Biochemist: The starting design is a nanobody against a PepSY domain-containing protein from Alphaproteobacteria.

The target sequence is: MVTAEPSRGPVFIAGDQPVTEDQLRQKLQSDGWSNVQIVRDGRYLEAIGSKSGQTTKVSVDAQTGRLRSADDDDED

The nanobody sequence is: EVQLVESGGGLVKPGGSLRLSCAASGFTIRRNTMAWFRQAPGKEREFVSAIFRGGSTLYADSVKGRFTISRDNAKNSLYLQMNSLRAEDTAVYYCAAVREGGEVQPFGYWGQGTLVTVSS

Structure prediction before any mutation:
């Protein structure tokens, strides 16, 4: 079975997996985010920070480096 | 239609405790990322704490060990227990929720805030 993609979001962190908190922080800071706070929630890294004055949350699948999309928010 | 209403703010002496509540209506908090922010006079709004769908919690370094975020899904309410309060904790505290949709999710729902004053 070569098709089972658990996340369909765009690649956000390219390179080595699993993605670490430090990799995500560095990526967000390089993208212009400030005041970044990160925690692991299961297989996801959850981040909250500010970019251009807007307070924003992103979730990254640590196993793939892809953003968690709204379509991936099915209830467990 | 979506509404967040904070309560529990007030005047407290340094070292004291307060418990903030945020009642949500128009959506169910269980699947949502919920957070507390605060804004002191003359300062930018800053992150305080969040709770995520999986139940993991996140705290700003300035409040770790003193504040505890929790939620009660049956009451559709978010809480912030604040212990060992300091003068620098004086601020208007806001309850916020992520607006659903997309991969990058802004906090799009905000309450009107509740004032916490820590003063001798």
């Amino acid at each position: 079975m070569v098709t089972a993609e658990p996340s369909r979001g765009p690649v956000f962190i390219a390179g080595d997996q699993p993605v670490t908190e430090d990799q995500l922080r560095q990526k967000l800071q390089s993208d212009g985010w400030s005041n970044v706070q990160i925690v692991r929630d299961g297989r996801y890294l959850e981040a909250i920070g500010s970019k251009s004055g807007q307070t924003t949350k992103v979730s990254v699948d640590a196993q793939t480096g892809r953003l968690r999309s709204a379509d991936d928010d099915d209830e467990d | 239609e979506v509404q967040l209403v904070e309560s529990g703010g007030g005047l407290v002496k340094p070292g004291g405790s307060l418990r903030l509540s945020c009642a949500a209506s128009g959506f169910t908090i269980r699947r949502n990322t919920m957070a507390w922010f605060r804004q002191a006079p003359g300062k930018e709004r800053e992150f305080v704490s969040a709770i995520f769908r999986g139940g993991s919690t996140l705290y700003a370094d300035s409040v770790k060990g003193r504040f505890t975020i929790s939620r009660d899904n049956a009451k559709n309410s978010l809480y912030l227990q604040m212990n060992s309060l300091r003068a620098e904790d004086t601020a208007v505290y806001y309850c916020a929720a992520v607006r659903e949709g997309g991969e990058v999710q802004p906090f799009g729902y905000w309450g009107q805030g509740t004032l916490v004053t820590v003063s001798s």

Numbering runs sequentially along each chain, with no antibody scheme. How does the nanobody sit?

Structural biologist: All structures and effects on binding here are computed estimates, untested by experiment. The nanobody lies against the target's strands. In CDR2, F52 rests on target V39, E46, I48 and K57, L58 meets target Q37 and V39, and G54 and S56 hydrogen-bond to target D41. In CDR3, Q105 and F107 pair their backbones with target K57 and T55. Framework residues F37 and F47 add packing.

Biochemist: What does R to T at position 31, in CDR1, do?

Structural biologist: It is predicted to be neutral. R31 forms a salt bridge with target E75, while threonine makes no lasting contact, so that charge pair seems dispensable. The starting design remains the baseline, the best design so far, on which each mutant is built and judged.

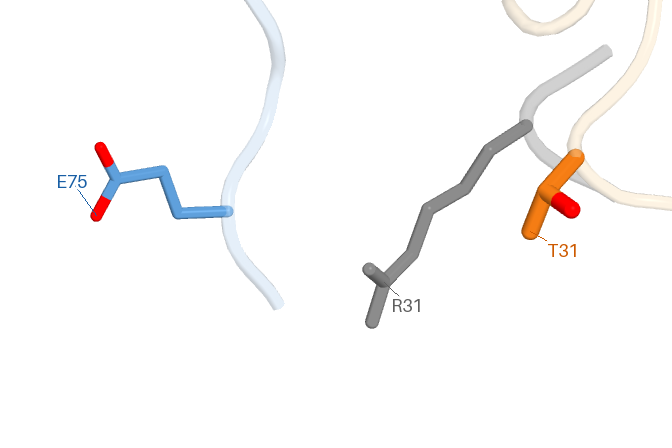
R to T at position 31 near target E75, with the old side chain gray, the new one orange and target residues blue. Throughout, dashed lines are the polar contacts of just the one model drawn; some don't hold up in repeat predictions, and the text doesn't count them.

Biochemist: And S to G at position 56, in CDR2?

Structural biologist: The prediction is neutral again, and the baseline stays. Serine hydrogen-bonds to target D41 and the backbone of target R40. Glycine lacks the hydroxyl but bonds to D41 through its backbone, which may compensate.

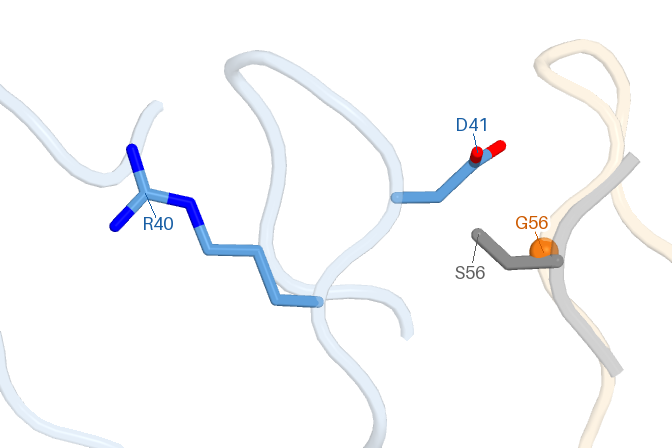
S to G at position 56, with target R40 and D41.

Biochemist: What about R to K at position 53, in the same loop?

Structural biologist: Binding is expected to be about the same, so arginine stays. Both side chains form a salt bridge with target D73. Lysine also packs against D73 and no longer sits close to the like-charged target R68, with no apparent benefit.

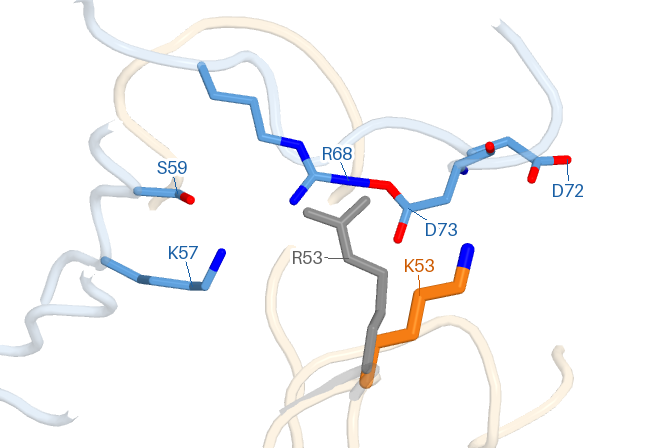
R to K at position 53, with target K57, S59, R68, D72 and D73.

Biochemist: How does G to A at position 101, in CDR3, fare?

Structural biologist: This swap is predicted to be neutral and is not kept. Neither residue has a stable contact with the target. Nearby, binder V104 leaves target T56 and binder Q105 loses a hydrogen bond to target K57, apparently at little cost.

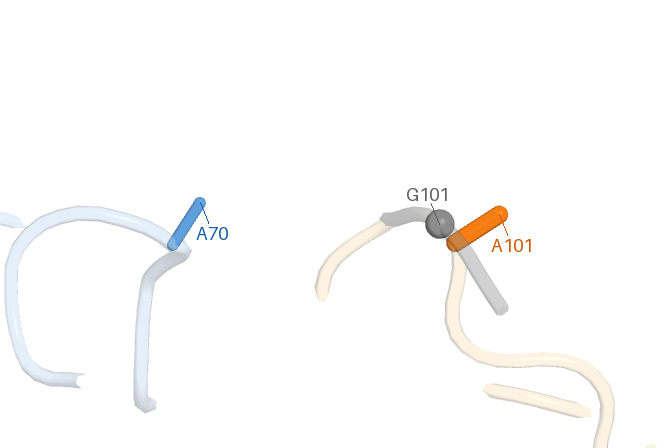
G to A at position 101, with target A70.

Biochemist: What happens with R to S at position 30?

Structural biologist: No real change in binding is predicted, and the baseline holds. This CDR1 arginine only grazes target E75, and serine makes no persistent contact. Hydrogen bonds from binder G54 to target D41 and from binder S56 to target R40 also disappear without an evident penalty.

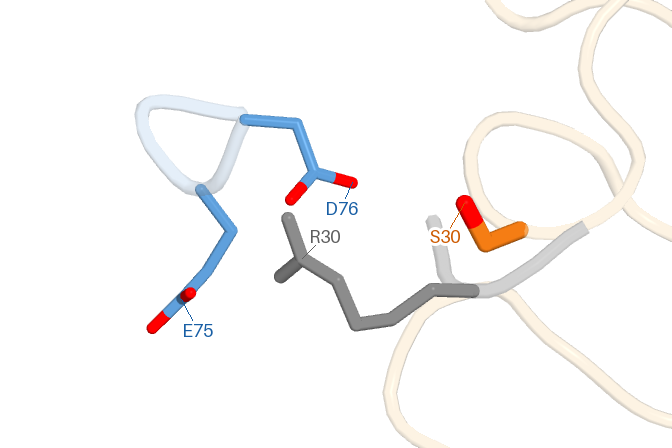
R to S at position 30, with target E75 and D76.

Biochemist: And Q to A at position 105, in CDR3?

Structural biologist: It is predicted to be neutral, so glutamine remains. Alanine gives up the side-chain hydrogen bond to target K57, and binder V104 comes off target T56. The backbone pairing with K57 survives, suggesting that the main chain matters more here.

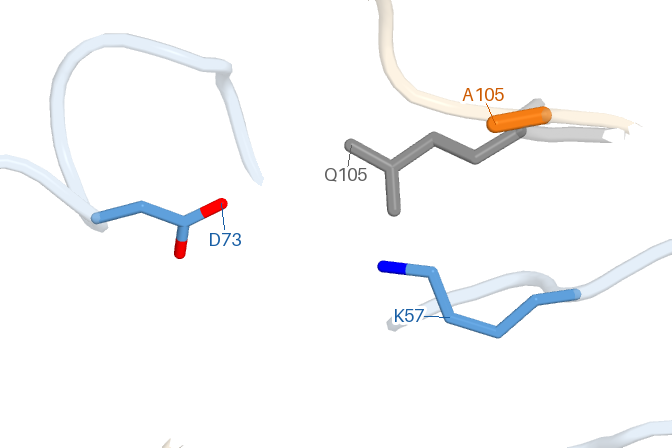
Q to A at position 105, with target K57 and D73.

Biochemist: What of E to V at position 103?

Structural biologist: The mutant is expected to be an equivalent binder and is set aside. This CDR3 glutamate lies against target P10 and L67, and valine against target L67 and S69. These loop residues seem to accept either a charged or a nonpolar neighbor.

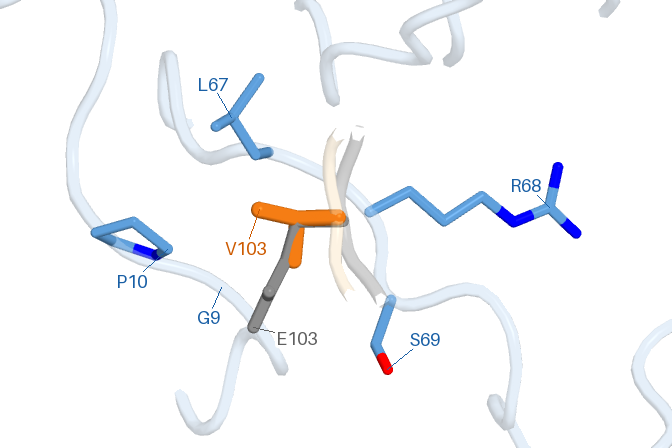
E to V at position 103, with target P10, L67, R68 and S69.

Biochemist: How about F to R at position 52, in CDR2?

Structural biologist: That is predicted to be deleterious, so phenylalanine stays. Its ring spans target V39, E46, I48 and K57. A flexible, positive side chain plausibly suits the nonpolar V39 and I48 poorly, especially beside K57. The mutant cannot be placed reliably on the target, however, so its contacts are unknown.

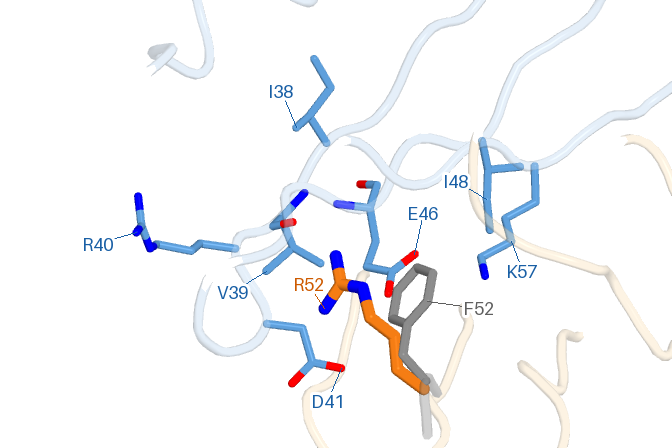
F to R at position 52, with the mutant laid onto the baseline's pose near target V39, E46, I48 and K57.

Biochemist: What does L to I at position 58, also in CDR2, do?

Structural biologist: It is predicted to be beneficial, and this mutant becomes the baseline. Both residues contact target Q37 and V39, so the partners alone don't explain the gain. Isoleucine branches closer to the backbone and may fit this strand surface better. Elsewhere, binder S56 gains a backbone hydrogen bond to target D41, and binder V104 trades target T56 for W33. Binder E103 leaves target P10, and binder Q105 loses a hydrogen bond to target K57.

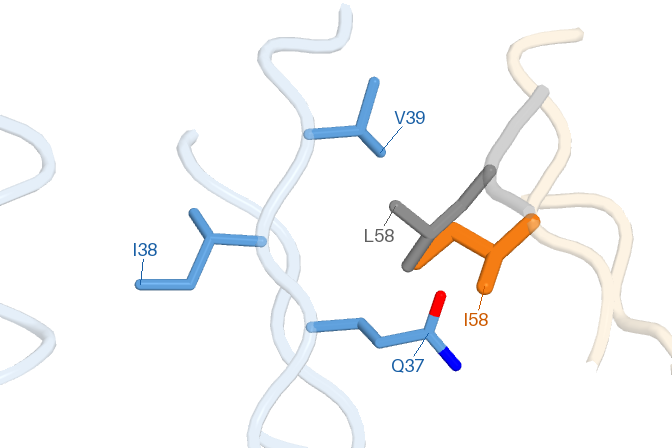
L to I at position 58, with target Q37, I38 and V39.

Biochemist: With I58 in place, what about G to E at position 101?

Structural biologist: A weaker binder is expected, so glycine is retained. It only brushes target R68 and A70, whereas glutamate forms a salt bridge with target K57. Other contacts appear too, including a backbone pairing between binder E103 and target R68. But binder S56 loses its packing on target V39 and hydrogen bonds to target R40 and D41. The gains may come at the expense of how CDR2 sits.

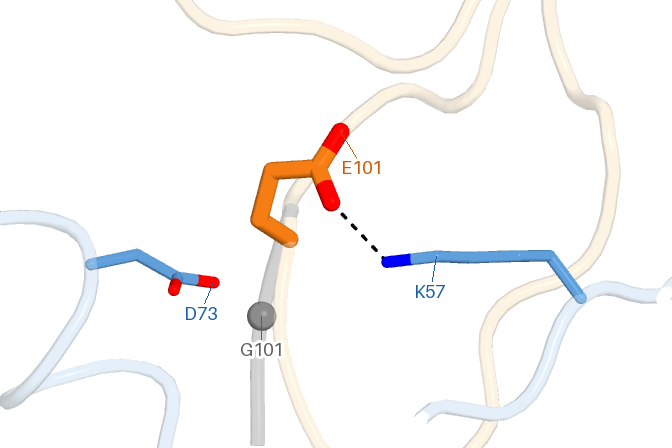
G to E at position 101, with the baseline laid onto the mutant's pose near target K57 and D73.

Biochemist: And Y to S at position 59, in CDR2?

Structural biologist: This mutant is expected to be a stronger binder and takes over as the baseline. Tyrosine hardly reaches target Q37, while serine hydrogen-bonds to it through the backbone. Framework K64 also bonds to Q37, binder I58 adds packing on target I38, and binder F47 meets target T55. Removing the bulky ring may let this region settle closer.

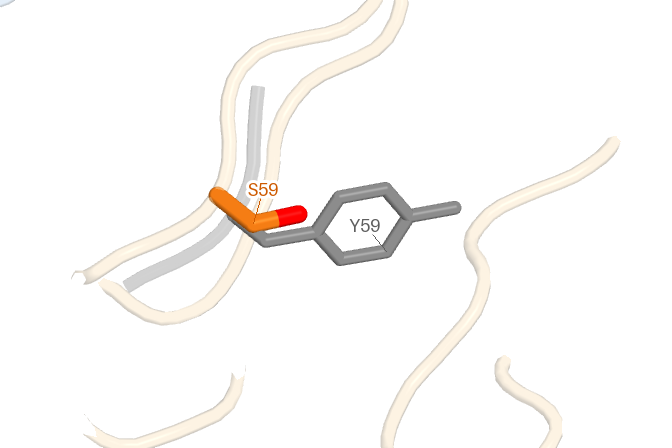
Y to S at position 59, with no target residue near enough to be drawn.

Biochemist: The baseline now carries I58 and S59. How does R to Y at position 53 fare?

Structural biologist: The swap is predicted to be deleterious and is dropped. In this baseline, R53 lies along target R68 and forms a salt bridge with target D74, while tyrosine merely skims target D41. Binder F107 gains a backbone bond to target T55, but binder F47 leaves T55, and binder S59 and K64 let go of target Q37. Since lysine is tolerated in the starting design, a positive charge probably suits the target's acidic tail.

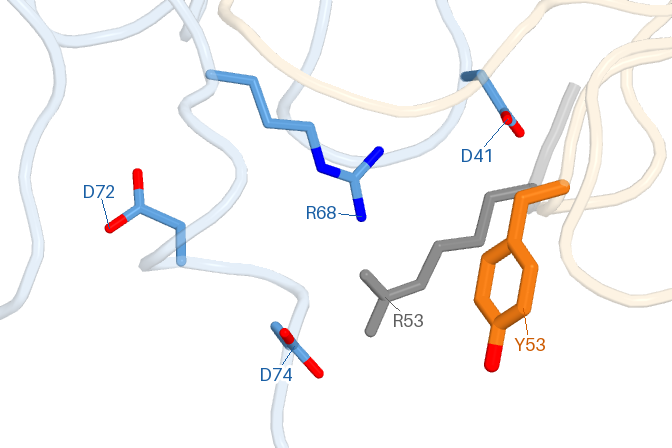
R to Y at position 53, with target D41, R68, D72 and D74.

Biochemist: What about I to E at position 58?

Structural biologist: It is predicted to be strongly deleterious, so isoleucine stays. I58 now covers target Q37, I38, V39 and I48, and glutamate keeps only V39. Binder F47 also shifts from target I48 and T55 to Q37, and new CDR3 hydrogen bonds don't make up the loss. A carboxylate is probably costly to strip of water against such a nonpolar patch.

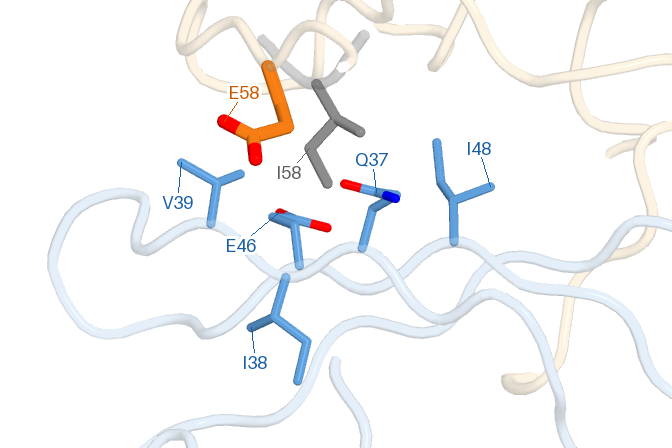
I to E at position 58, with target Q37, I38, V39, E46 and I48.

Biochemist: And G to A at position 102, in CDR3?

Structural biologist: The predicted effect is neutral, leaving the baseline as it is. Glycine lightly touches the target loop from L67 to A70, and alanine has no consistent contact, so there seems little to lose.

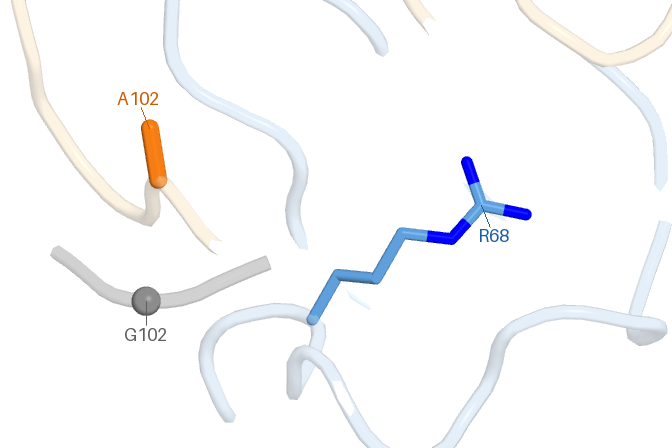
G to A at position 102, with target R68.

Biochemist: What does T to M at position 57, in CDR2, do?

Structural biologist: The mutant is expected to be a weaker binder and is not carried forward. Either residue only grazes target V39, so direct contacts don't explain it. Despite some new contacts elsewhere, binder S59 and K64 lose their bonds to target Q37, and binder F47 leaves target T55. Threonine, which favors extended backbones, may help position its neighbors.

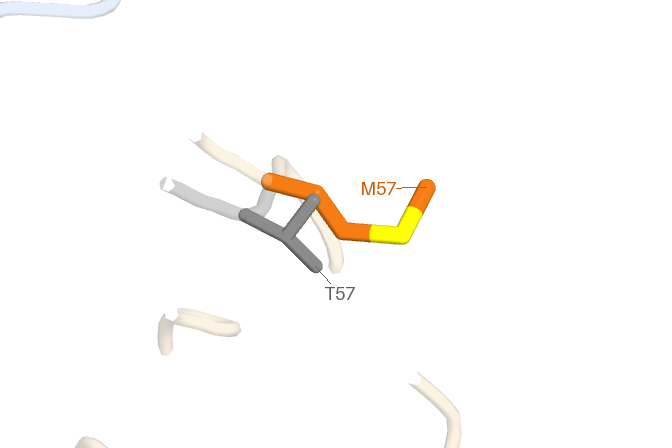
T to M at position 57, with no target residue near enough to be drawn.

Biochemist: How about V to E at position 104, in CDR3?

Structural biologist: That swap is predicted to be beneficial and joins the baseline. Valine nestles against target F12, W33 and V58. Glutamate keeps those contacts and adds a hydrogen bond to target W33 and a salt bridge with target K51. Its methylene groups probably supply the packing while its tip reaches polar partners, apparently outweighing the like charge of nearby target D31.

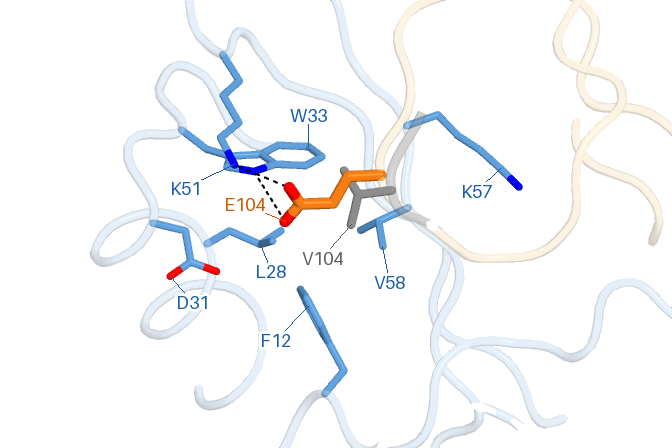
V to E at position 104, with target F12, D31, W33, K51 and V58.

Biochemist: On that baseline, what happens with I to L at position 58?

Structural biologist: A much weaker binder is expected, so I58 is kept. Leucine contacts target Q37, I38 and V39 but misses I48. Binder S59 and K64 lose their bonds to target Q37, and binder F47 leaves target T55, though binder F107 gains a backbone bond there. As both side chains are similarly hydrophobic, shape appears to matter as well.

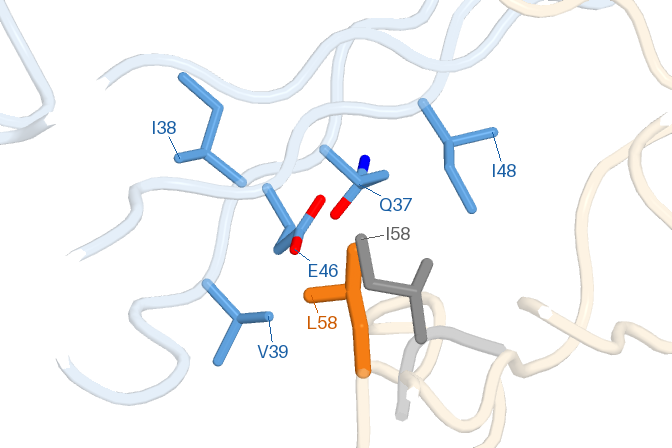
I to L at position 58, with target Q37, I38, V39, E46 and I48.

Biochemist: Which design comes out best overall?

Structural biologist: The one combining L to I at position 58, Y to S at position 59 and V to E at position 104. It is expected to be a much stronger binder than the start, with moderate confidence in the modeled interface.

Its sequence is: EVQLVESGGGLVKPGGSLRLSCAASGFTIRRNTMAWFRQAPGKEREFVSAIFRGGSTISADSVKGRFTISRDNAKNSLYLQMNSLRAEDTAVYYCAAVREGGEEQPFGYWGQGTLVTVSS

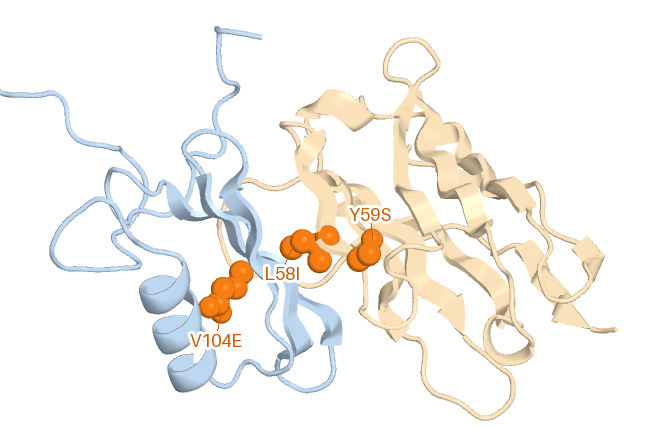
The whole final complex, with the target pale blue, the binder pale orange and the side chains that differ from the start as orange spheres.

Biochemist: So what does this target want from a binder?

Structural biologist: The predictions favor well-fitted nonpolar cover over target V39 and I48, from an aromatic ring at binder position 52 and isoleucine at 58. Alongside, they favor threonine at 57 and a small serine at 59, which accompany hydrogen bonds to target Q37. They prefer a positive residue at binder position 53, near the acidic tail, and glutamate at 104, reaching target W33 and K51, while the CDR3 backbone pairs with target K57.

Binder positions 30, 31, 56, 102, 103 and 105 tolerate the swaps tried. The predictions disfavor arginine at 52, tyrosine at 53, methionine at 57, glutamate at 101 and, most strongly, glutamate or leucine at 58. A new salt bridge seems to help only when the surrounding packing and hydrogen bonds survive.